# Reading an antibody interface with HypC

The target is the alphaproteobacterial hydrogenase expression/formation protein HypC: MCMGIPMKVREVGFGYAVCDDRGAERIIDTMLVGEVKQDDWLLVFIDAAREVIAEEDALKIRDALKAVQLAMIGDGNLDHLFADLTNVAPAQSDK

The starting antibody Fv: VH: QVQLQQPGAELVKPGASVKLSCKASGYTFTTYYMNWVKQRPGQGLEWIGNIAPRNGKTNYNEKFKRKATLTVDTSSSTAYMQLSSLTSDDSAVYYCVRFDLLYSGRSYWGQGTLVTVSA VL: DIVMTQAAPSVSVTPGESVSISCRSSKSLVISVGEIMLYWFLQRPGQSPQLLIYRGSNRVSGVPDRFSGSGSGTAFTLRISRVEAEDVGVYYCLQGAQSVPTFGAGTKLELK

This is the structural model for those sequences.
């Protein structure tokens, strides 16, 4: 699944930004976006920024991604209960 | 193939303005910044600024912020740089450049426009 | 801005021999992820510049392997082995470690 990942800008150079991706630094191509500054949030697809987004939106997206991950873990064995890694709750949960 | 087409020369008077064009072909114009670089005769290179054709946002070298204005026309895949209040210091070759420096290691340069400011 | 210094305005070399061109920066060009944001361009007489080396040592596709970039931190070298007539021109270094990129003043390569 190709989803936009919100990443916070740590460092800016010519045509790139070094961003925090869930605790790891990554170099992100910024040729598609306008001015990028330290502490901006980028919506990143693979290795390139598509959009500069507001912090409020970035945090909502990050919380939504985390909630999906927690729902998958909370449903028990995910290997056979999810057709992919994103949409099937395990049948063995208490619910 | 990527091509950036610029006029060869412009002769202009001091105090006037000139608008330089750069017509792009061979790629999706809105995907990459268009950069502008100045080269004075027999001298080095200076980055002037760039423009994102997708939304028109610009970044300028502070040295050129009051001299150059960058615009684009996405319908014609053409980038423009207007130079204002021309003086002899503005006599130079001006290049448009697409830089792709992070992963593919490419640069695509126009042939340059020689601007001559003469009284 | 980062100042890029190419101390030698020109170098002369006998065809078939090797030459090194130096470039220094006023600040480190190694960014936090370890990449080296230094680039080398060649401008042949009457032509637009062309990229030879990107991110310190990577040759652009199609550039002969007799061109090599080296160095880190603030000191960088472009080495050209077995120099040929087509190598004549002005060599520029460029830093991309900041939002405003800056060029060195250039080093002209001449044949003896």
């Amino acid at each position: 699944m190709c989803m936009g990942i919100p990443m916070k800008v740590r460092e800016v150079g010519f045509g790139y930004a070094v961003c925090d991706d869930r605790g790891a630094e990554r170099i992100i191509d910024t040729m598609l976006v306008g001015e990028v500054k330290q502490d901006d949030w980028l919506l990143v697809f693979i290795d390139a920024a598509r959009e500069v987004i507001a912090e409020e939106d970035a945090l909502k997206i990050r919380d939504a991604l985390k909630a999906v991950q927690l729902a998958m873990i909370g449903d028990g064995n995910l290997d056979h209960l999810f057709a992919d890694l994103t949409n099937v709750a395990p049948a063995q949960s208490d619910k | 193939q990527v091509q950036l087409q610029q006029p060869g020369a412009e002769l202009v008077k001091p105090g006037a303005s000139v608008k330089l064009s750069c017509k792009a072909s061979g790629y999706t114009f809105t995907t990459y910044y268009m950069n502008w670089v100045k080269q004075r005769p027999g001298q080095g290179l200076e980055w002037i600024g760039n423009i994102a054709p997708r939304n028109g946002k610009t970044n300028y070298n502070e040295k050129f912020k009051r001299k150059a204005t960058l615009t684009v026309d996405t319908s014609s895949s053409t980038a423009y740089m207007q130079l204002s209040s021309l003086t002899s210091d503005d006599s130079a070759v001006y290049y448009c450049v697409r830089f792709d420096l992070l992963y593919s290691g490419r640069s695509y340069w126009g042939q340059g426009t020689l601007v001559t400011v003469s009284a | 801005d980062i100042v890029m210094t190419q101390a030698a305005p020109s170098v002369s070399v006998t065809p078939g021999e090797s030459v090194s061109i130096s470039c220094r920066s006023s600040k480190s060009l190694v960014i936090s992820v370890g990449e080296i944001m230094l680039y080398w361009f060649l401008q042949r007489p009457g032509q637009s510049p062309q990229l030879l080396i990107y991110r310190g040592s990577n040759r652009v596709s199609g550039v002969p392997d007799r061109f090599s970039g080296s160095g880190s931190g603030t000191a960088f070298t472009l080495r050209i082995s077995r120099v040929e007539a087509e190598d004549v021109g002005v060599y520029y270094c460029l830093q991309g470690a900041q939002s405003v990129p800056t060029f060195g003043a250039g080093t002209k390569l001449e044949l003896k």

The site spans target strand residues, including Glu11, Tyr16, Glu25 and Ile27, and loops carrying Phe14, Met31 through Glu35, and Asp47. Binder residues are marked VH or VL and numbered sequentially along each chain; unmarked residues are the target's. Every structure and verdict here is a model's prediction, with no laboratory measurement behind it. Each round modifies the incumbent, the best design so far.

## Round 1

Problem: Does VL p.Ile31Ser + p.Gly96Glu gain or lose predicted affinity?

Solution: It loses heavily, and the incumbent stays. Originally, VL Ile31 rests against Glu11 and Tyr16, while VL Gly96 hydrogen-bonds to Phe14, backbone to backbone. The variant cannot be placed reliably. Lost hydrophobic cover or a charge beside Phe14 could be responsible.

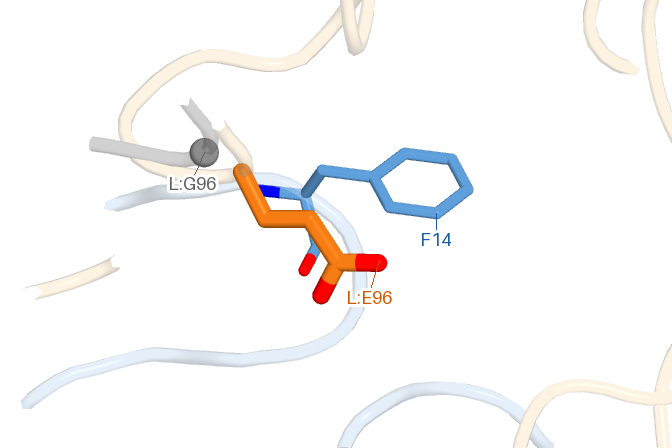
VL p.Gly96Glu near Phe14, with old side chains gray, new ones orange and target residues blue. The close-ups each come from a single predicted structure, whose polar contacts are dashed; a bond that most other predictions lack is treated as absent in the text.

## Round 2

Problem: Does VH p.Leu102Asn + VL p.Ser32Glu weaken or strengthen the modelled grip?

Solution: It weakens it sharply and is discarded. No dependable pose remains. VH Leu102 originally covers Tyr16, Ile27 and Asp29, which polar asparagine may do poorly. VL Ser32 hydrogen-bonds to Glu11 and Glu25, which would probably repel glutamate.

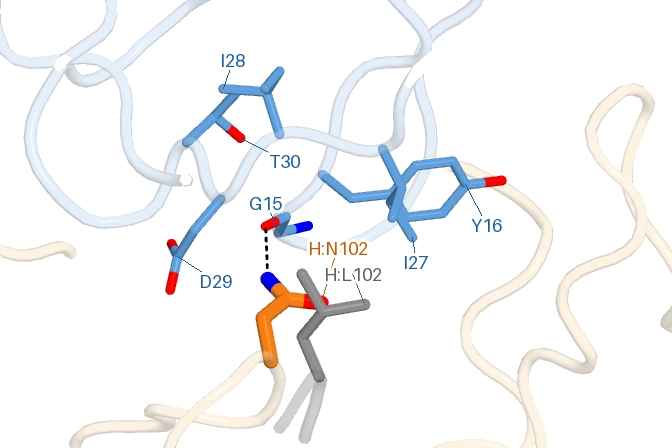
VH p.Leu102Asn near Tyr16, Ile27 and Asp29.

## Round 3

Problem: After VL p.Ser99Asp + p.Pro101Met, is the binder predicted to attach better?

Solution: No, far less well, so the incumbent stands. VL Ser99 originally grazes Val12 through Phe14, and VL Pro101 lies against Phe14. The variant's placement is uncertain; added charge or length may disturb this aromatic ring's seat.

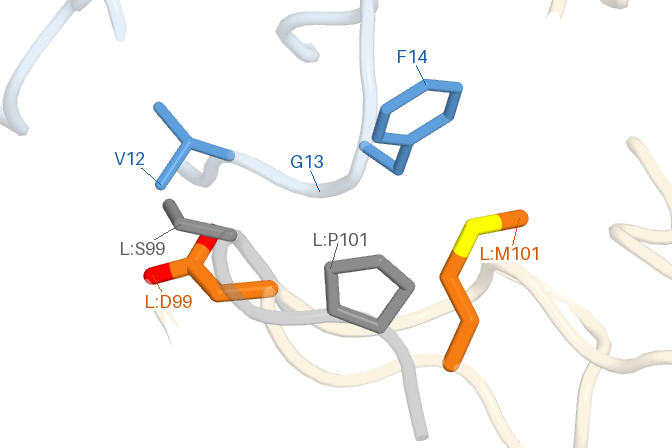
VL p.Ser99Asp + p.Pro101Met beside Val12, Gly13 and Phe14.

## Round 4

Problem: Does computed affinity rise or fall with VH p.Phe99Gln + VL p.Gly96Phe?

Solution: It falls, and neither replacement is kept. VH position 99 gives up packing on Phe14 and merely brushes Met31. VL Phe96 retains the backbone bond, packs on Phe14 and bonds to Tyr16, but VH Tyr103 loses its bond to Ile27's backbone. Local gains may come with a less favorable overall fit.

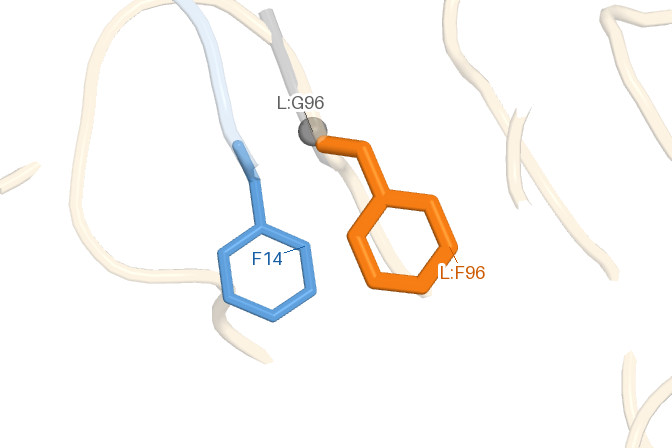
VL p.Gly96Phe beside Phe14.

## Round 5

Problem: What does VH p.Tyr32Leu + p.Asn59Gln + p.Leu102Val + VL p.Ile31Ala do to the predicted grip?

Solution: It is essentially unchanged, and the incumbent remains. VH Leu32 and VH Gln59 turn glancing contacts into packing on Met31 and Glu35, respectively. The smaller VH Val102 and VL Ala31 keep only Tyr16 among their former partners. Gains and losses may cancel.

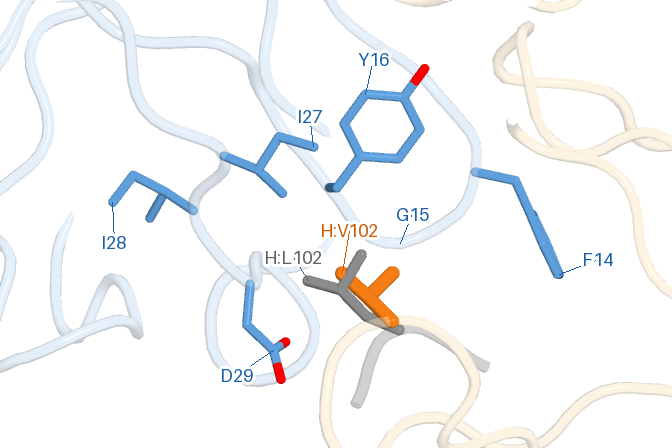
VH p.Leu102Val near Tyr16, Ile27 and Asp29.

## Round 6

Problem: Does VL p.Ala97Ser + p.Pro101Phe improve modelled attachment?

Solution: No, it is much poorer, and the pair is dropped. VL Ala97 originally bonds to Tyr16 through its backbone, and VL Pro101 meets Phe14. The model finds no convincing arrangement for the variant. As in round 3, VL position 101 grows, suggesting crowding, though neither round isolates it.

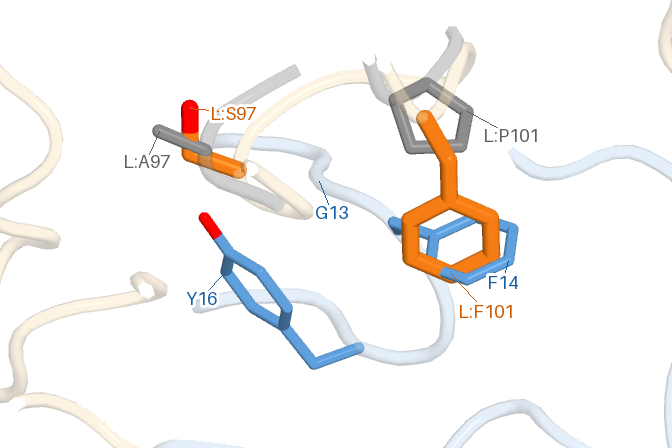
VL p.Ala97Ser + p.Pro101Phe laid onto the incumbent's pose, near Gly13, Phe14 and Tyr16.

## Round 7

Problem: Is VH p.Thr28Ile + p.Tyr103Arg expected to gain or lose affinity?

Solution: It gains in the prediction and becomes the incumbent. VH position 28 has no lasting target contact with either residue. VH Arg103 preserves tyrosine's bond to the Ile27 backbone and its packing on Asp47, while VH Tyr32 settles against Met31. Positive charge plausibly suits Asp47, but the credit belongs to the pair.

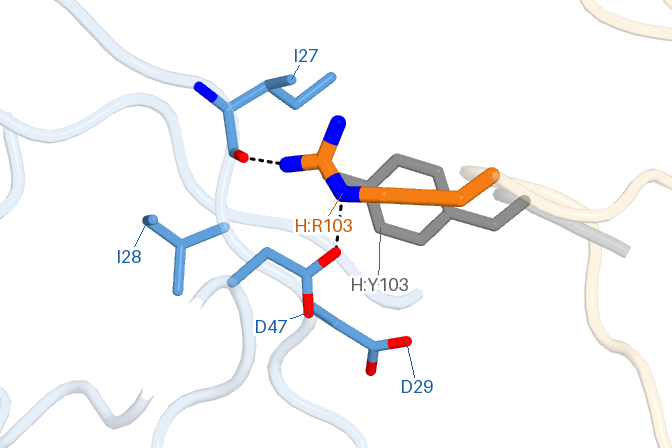
VH p.Tyr103Arg near Ile27, Asp29 and Asp47.

## Round 8

Problem: Does VH p.Thr30Ser + p.Phe99Ile loosen or tighten the computed grip?

Solution: It tightens it, and both replacements carry forward. VH position 30 still skims Leu32, and VH Ile99 only grazes Phe14 and Met31. Elsewhere, VH Arg54 gains a salt bridge with Glu51, and VH Tyr33 and VH Lys57 bond to Glu35's backbone, the tyrosine releasing Gly34's. This rearrangement may outweigh the reduced Phe14 packing.

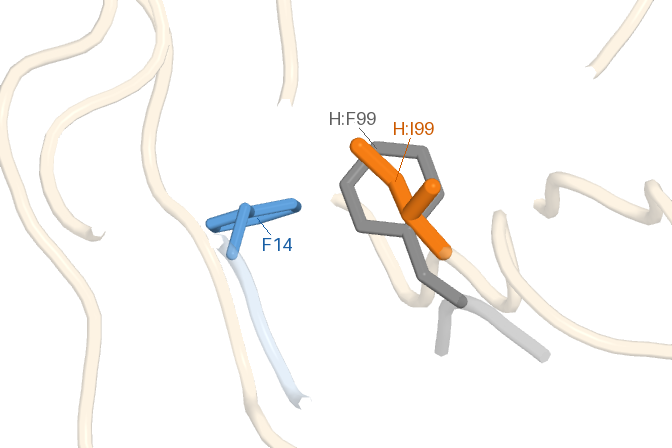
VH p.Phe99Ile beside Phe14.

## Round 9

Problem: After VH p.Thr31Ser + p.Tyr32His + p.Tyr33Phe + VL p.Val33Tyr, is predicted attachment better?

Solution: No, about as before, so nothing is adopted. VH Ser31 and VH His32 keep their predecessors' contacts around Met31. VH Phe33 still covers Gly15, Met31 and Gly34, but lacks the hydroxyl that bonds to Glu35. VL Tyr33 extends beyond Glu25 and Ile27 to Val18 and Arg26, without net benefit.

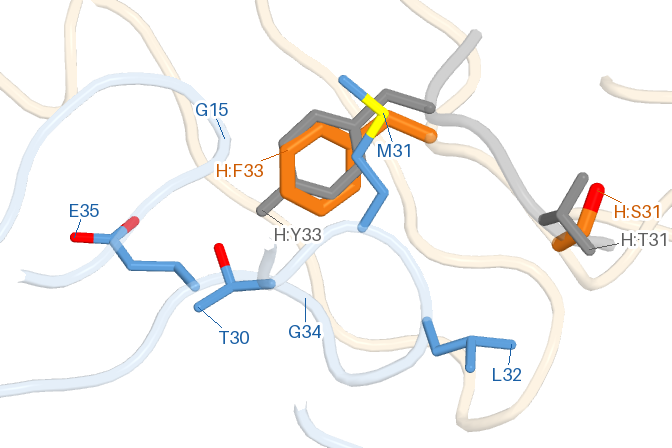
VH p.Tyr33Phe + p.Thr31Ser near Gly15, Met31, Leu32 and Glu35.

## Round 10

Problem: Does VH p.Tyr33Phe + VL p.Val100Thr gain or lose modelled affinity?

Solution: Neither, and the incumbent holds. VL position 100 makes no persistent target contact before or after. VH Phe33 again keeps its packing and forfeits the bond to Glu35's backbone, suggesting that the hydroxyl is dispensable.

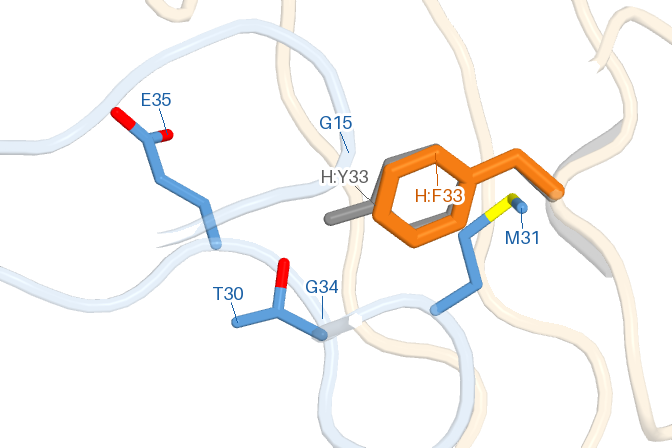
VH p.Tyr33Phe near Gly15, Met31, Gly34 and Glu35.

## Round 11

Problem: Does VH p.Arg54Asn + VL p.Ser32Arg weaken or strengthen the expected grip?

Solution: The predicted grip weakens greatly, and the variant is set aside. VH Asn54 loses the Glu51 salt bridge and the Arg50 backbone bond, scarcely reaching Leu32. VL Arg32 forms a salt bridge with Glu25 and meets Arg10, Glu11 and Val18, but sacrifices serine's side-chain hydrogen bonds. Either loss could matter; a new salt bridge guarantees nothing.

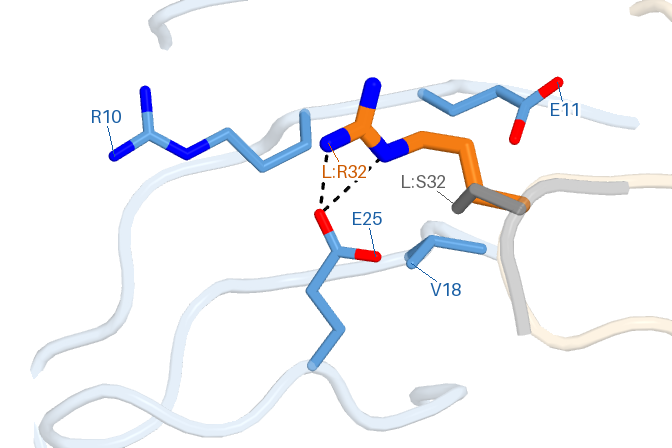
VL p.Ser32Arg among Arg10, Glu11, Val18 and Glu25.

## Round 12

Problem: With VH p.Ser30Ile + p.Tyr33Thr, does the binder attach better in the model?

Solution: No, about equally well, leaving the incumbent in place. VH position 30 remains at Leu32's fringe. VH Thr33 abandons Gly15, Gly34 and Glu35, but still packs on Met31 and adds a backbone bond to it. Even the ring appears replaceable.

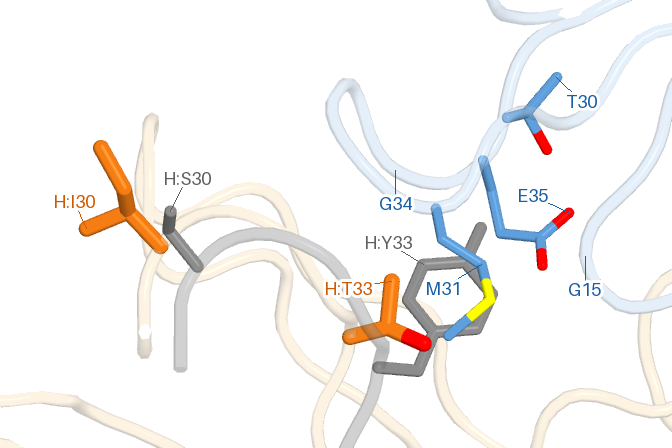
VH p.Tyr33Thr + p.Ser30Ile near Gly15, Met31, Gly34 and Glu35.

## Round 13

Problem: Does VH p.Ser30Thr + p.Thr31Asn + p.Ile99Phe + p.Arg103Phe raise or lower predicted affinity?

Solution: Neither, so the incumbent continues. VH Thr30 still brushes Leu32, VH Asn31 now packs on it, and VH Phe99 regains Phe14. VH Phe103 trades the incumbent's salt bridge with Asp47 for packing, and VH Arg54 loses its bridge to Glu51. Better packing may offset the lost charge pairs.

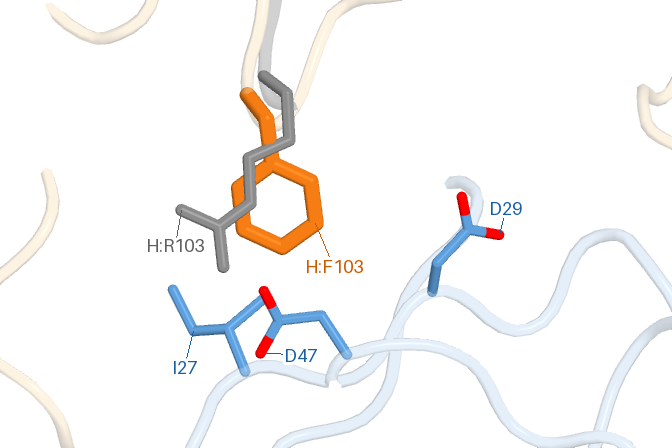
VH p.Arg103Phe near Ile27, Asp29 and Asp47.

## Round 14

Problem: How does VH p.Ser30Ile + p.Thr31Phe affect the modelled grip?

Solution: It hardly changes, and neither replacement is retained. VH Ile30 stays peripheral, while VH Phe31 turns light contact with Leu32 into packing. VL Val33 meanwhile slips off Ile27. Extra hydrophobic bulk at this edge seems to buy little.

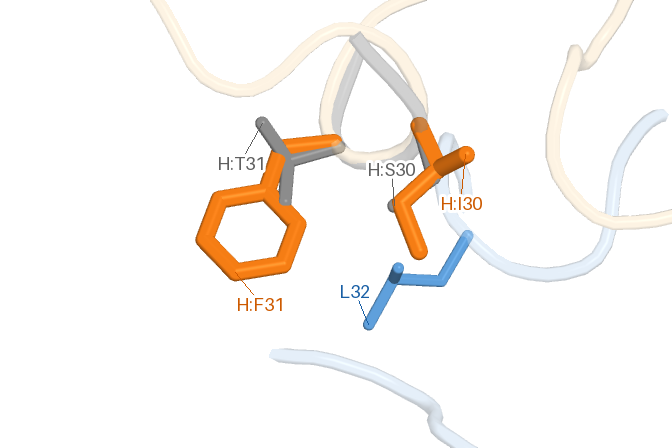
VH p.Thr31Phe + p.Ser30Ile beside Leu32.

## Round 15

Problem: After VH p.Tyr33Phe + p.Ile99Phe + VL p.Glu35Arg + p.Pro101Ala, is the binder predicted to attach better?

Solution: Yes, it attaches better and becomes the incumbent. VH Phe33 keeps its packing without the Glu35 bond, and VH Phe99 again presses on Phe14. VL Arg35 lies against Ile27, which glutamate only grazes, and its charge may suit this acidic site. Compact VL Ala101 preserves proline's Phe14 contact. No single replacement can claim the gain.

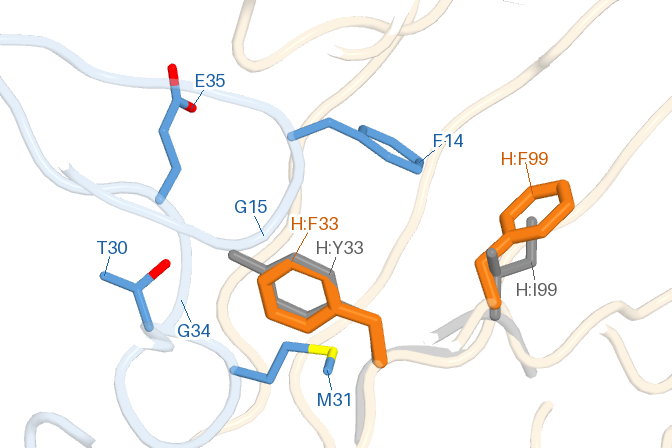
VH p.Tyr33Phe + p.Ile99Phe near Phe14, Gly15, Met31 and Gly34.

## What the predictions favor

The best design overall comes from round 15: VH: QVQLQQPGAELVKPGASVKLSCKASGYIFSTYFMNWVKQRPGQGLEWIGNIAPRNGKTNYNEKFKRKATLTVDTSSSTAYMQLSSLTSDDSAVYYCVRFDLLRSGRSYWGQGTLVTVSA VL: DIVMTQAAPSVSVTPGESVSISCRSSKSLVISVGRIMLYWFLQRPGQSPQLLIYRGSNRVSGVPDRFSGSGSGTAFTLRISRVEAEDVGVYYCLQGAQSVATFGAGTKLELK

It carries VH p.Thr28Ile + p.Thr30Ser + p.Tyr33Phe + p.Tyr103Arg + VL p.Glu35Arg + p.Pro101Ala. Its interface is confidently modelled, and it is predicted to bind far better than the start.

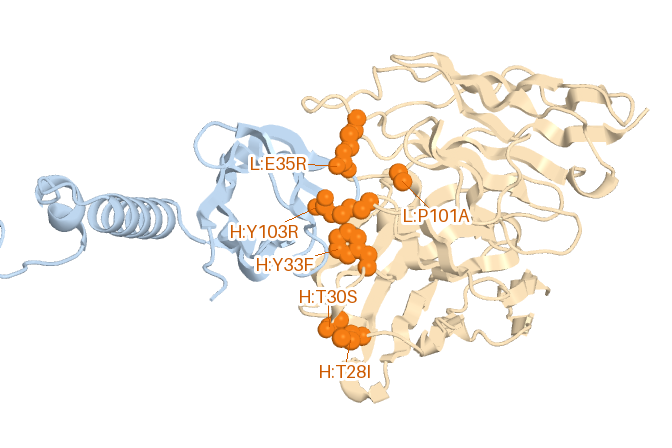
The final complex, with the target pale blue, the binder pale orange and side chains that differ from the start as orange spheres.

The predictions favor a nonpolar enclosure for Phe14, built from VH Trp47, VH Leu101, phenylalanine or isoleucine at VH 99, and a compact residue at VL 101. VL Gly96 and VL Gln98 hold Phe14's backbone. Tyr16 and Ile27 suit aliphatic cover from VH Leu102, VL Ile31 and VL Val33.

The acidic residues favor small, polar VL Ser32 at Glu11 and Glu25, VH Arg54 at Glu51, and VH Arg103 at Asp47, although aromatics are tolerated at that last position. VH positions 30 through 33 accept varied side chains, provided, it seems, that Met31 stays covered.

The predictions discourage long or bulky residues at VL 96 and 101, acids near Phe14, either charge at VL 32, shortening VH Arg54, and polar substitutes over Tyr16. Each warning rests on combined replacements and remains an inference.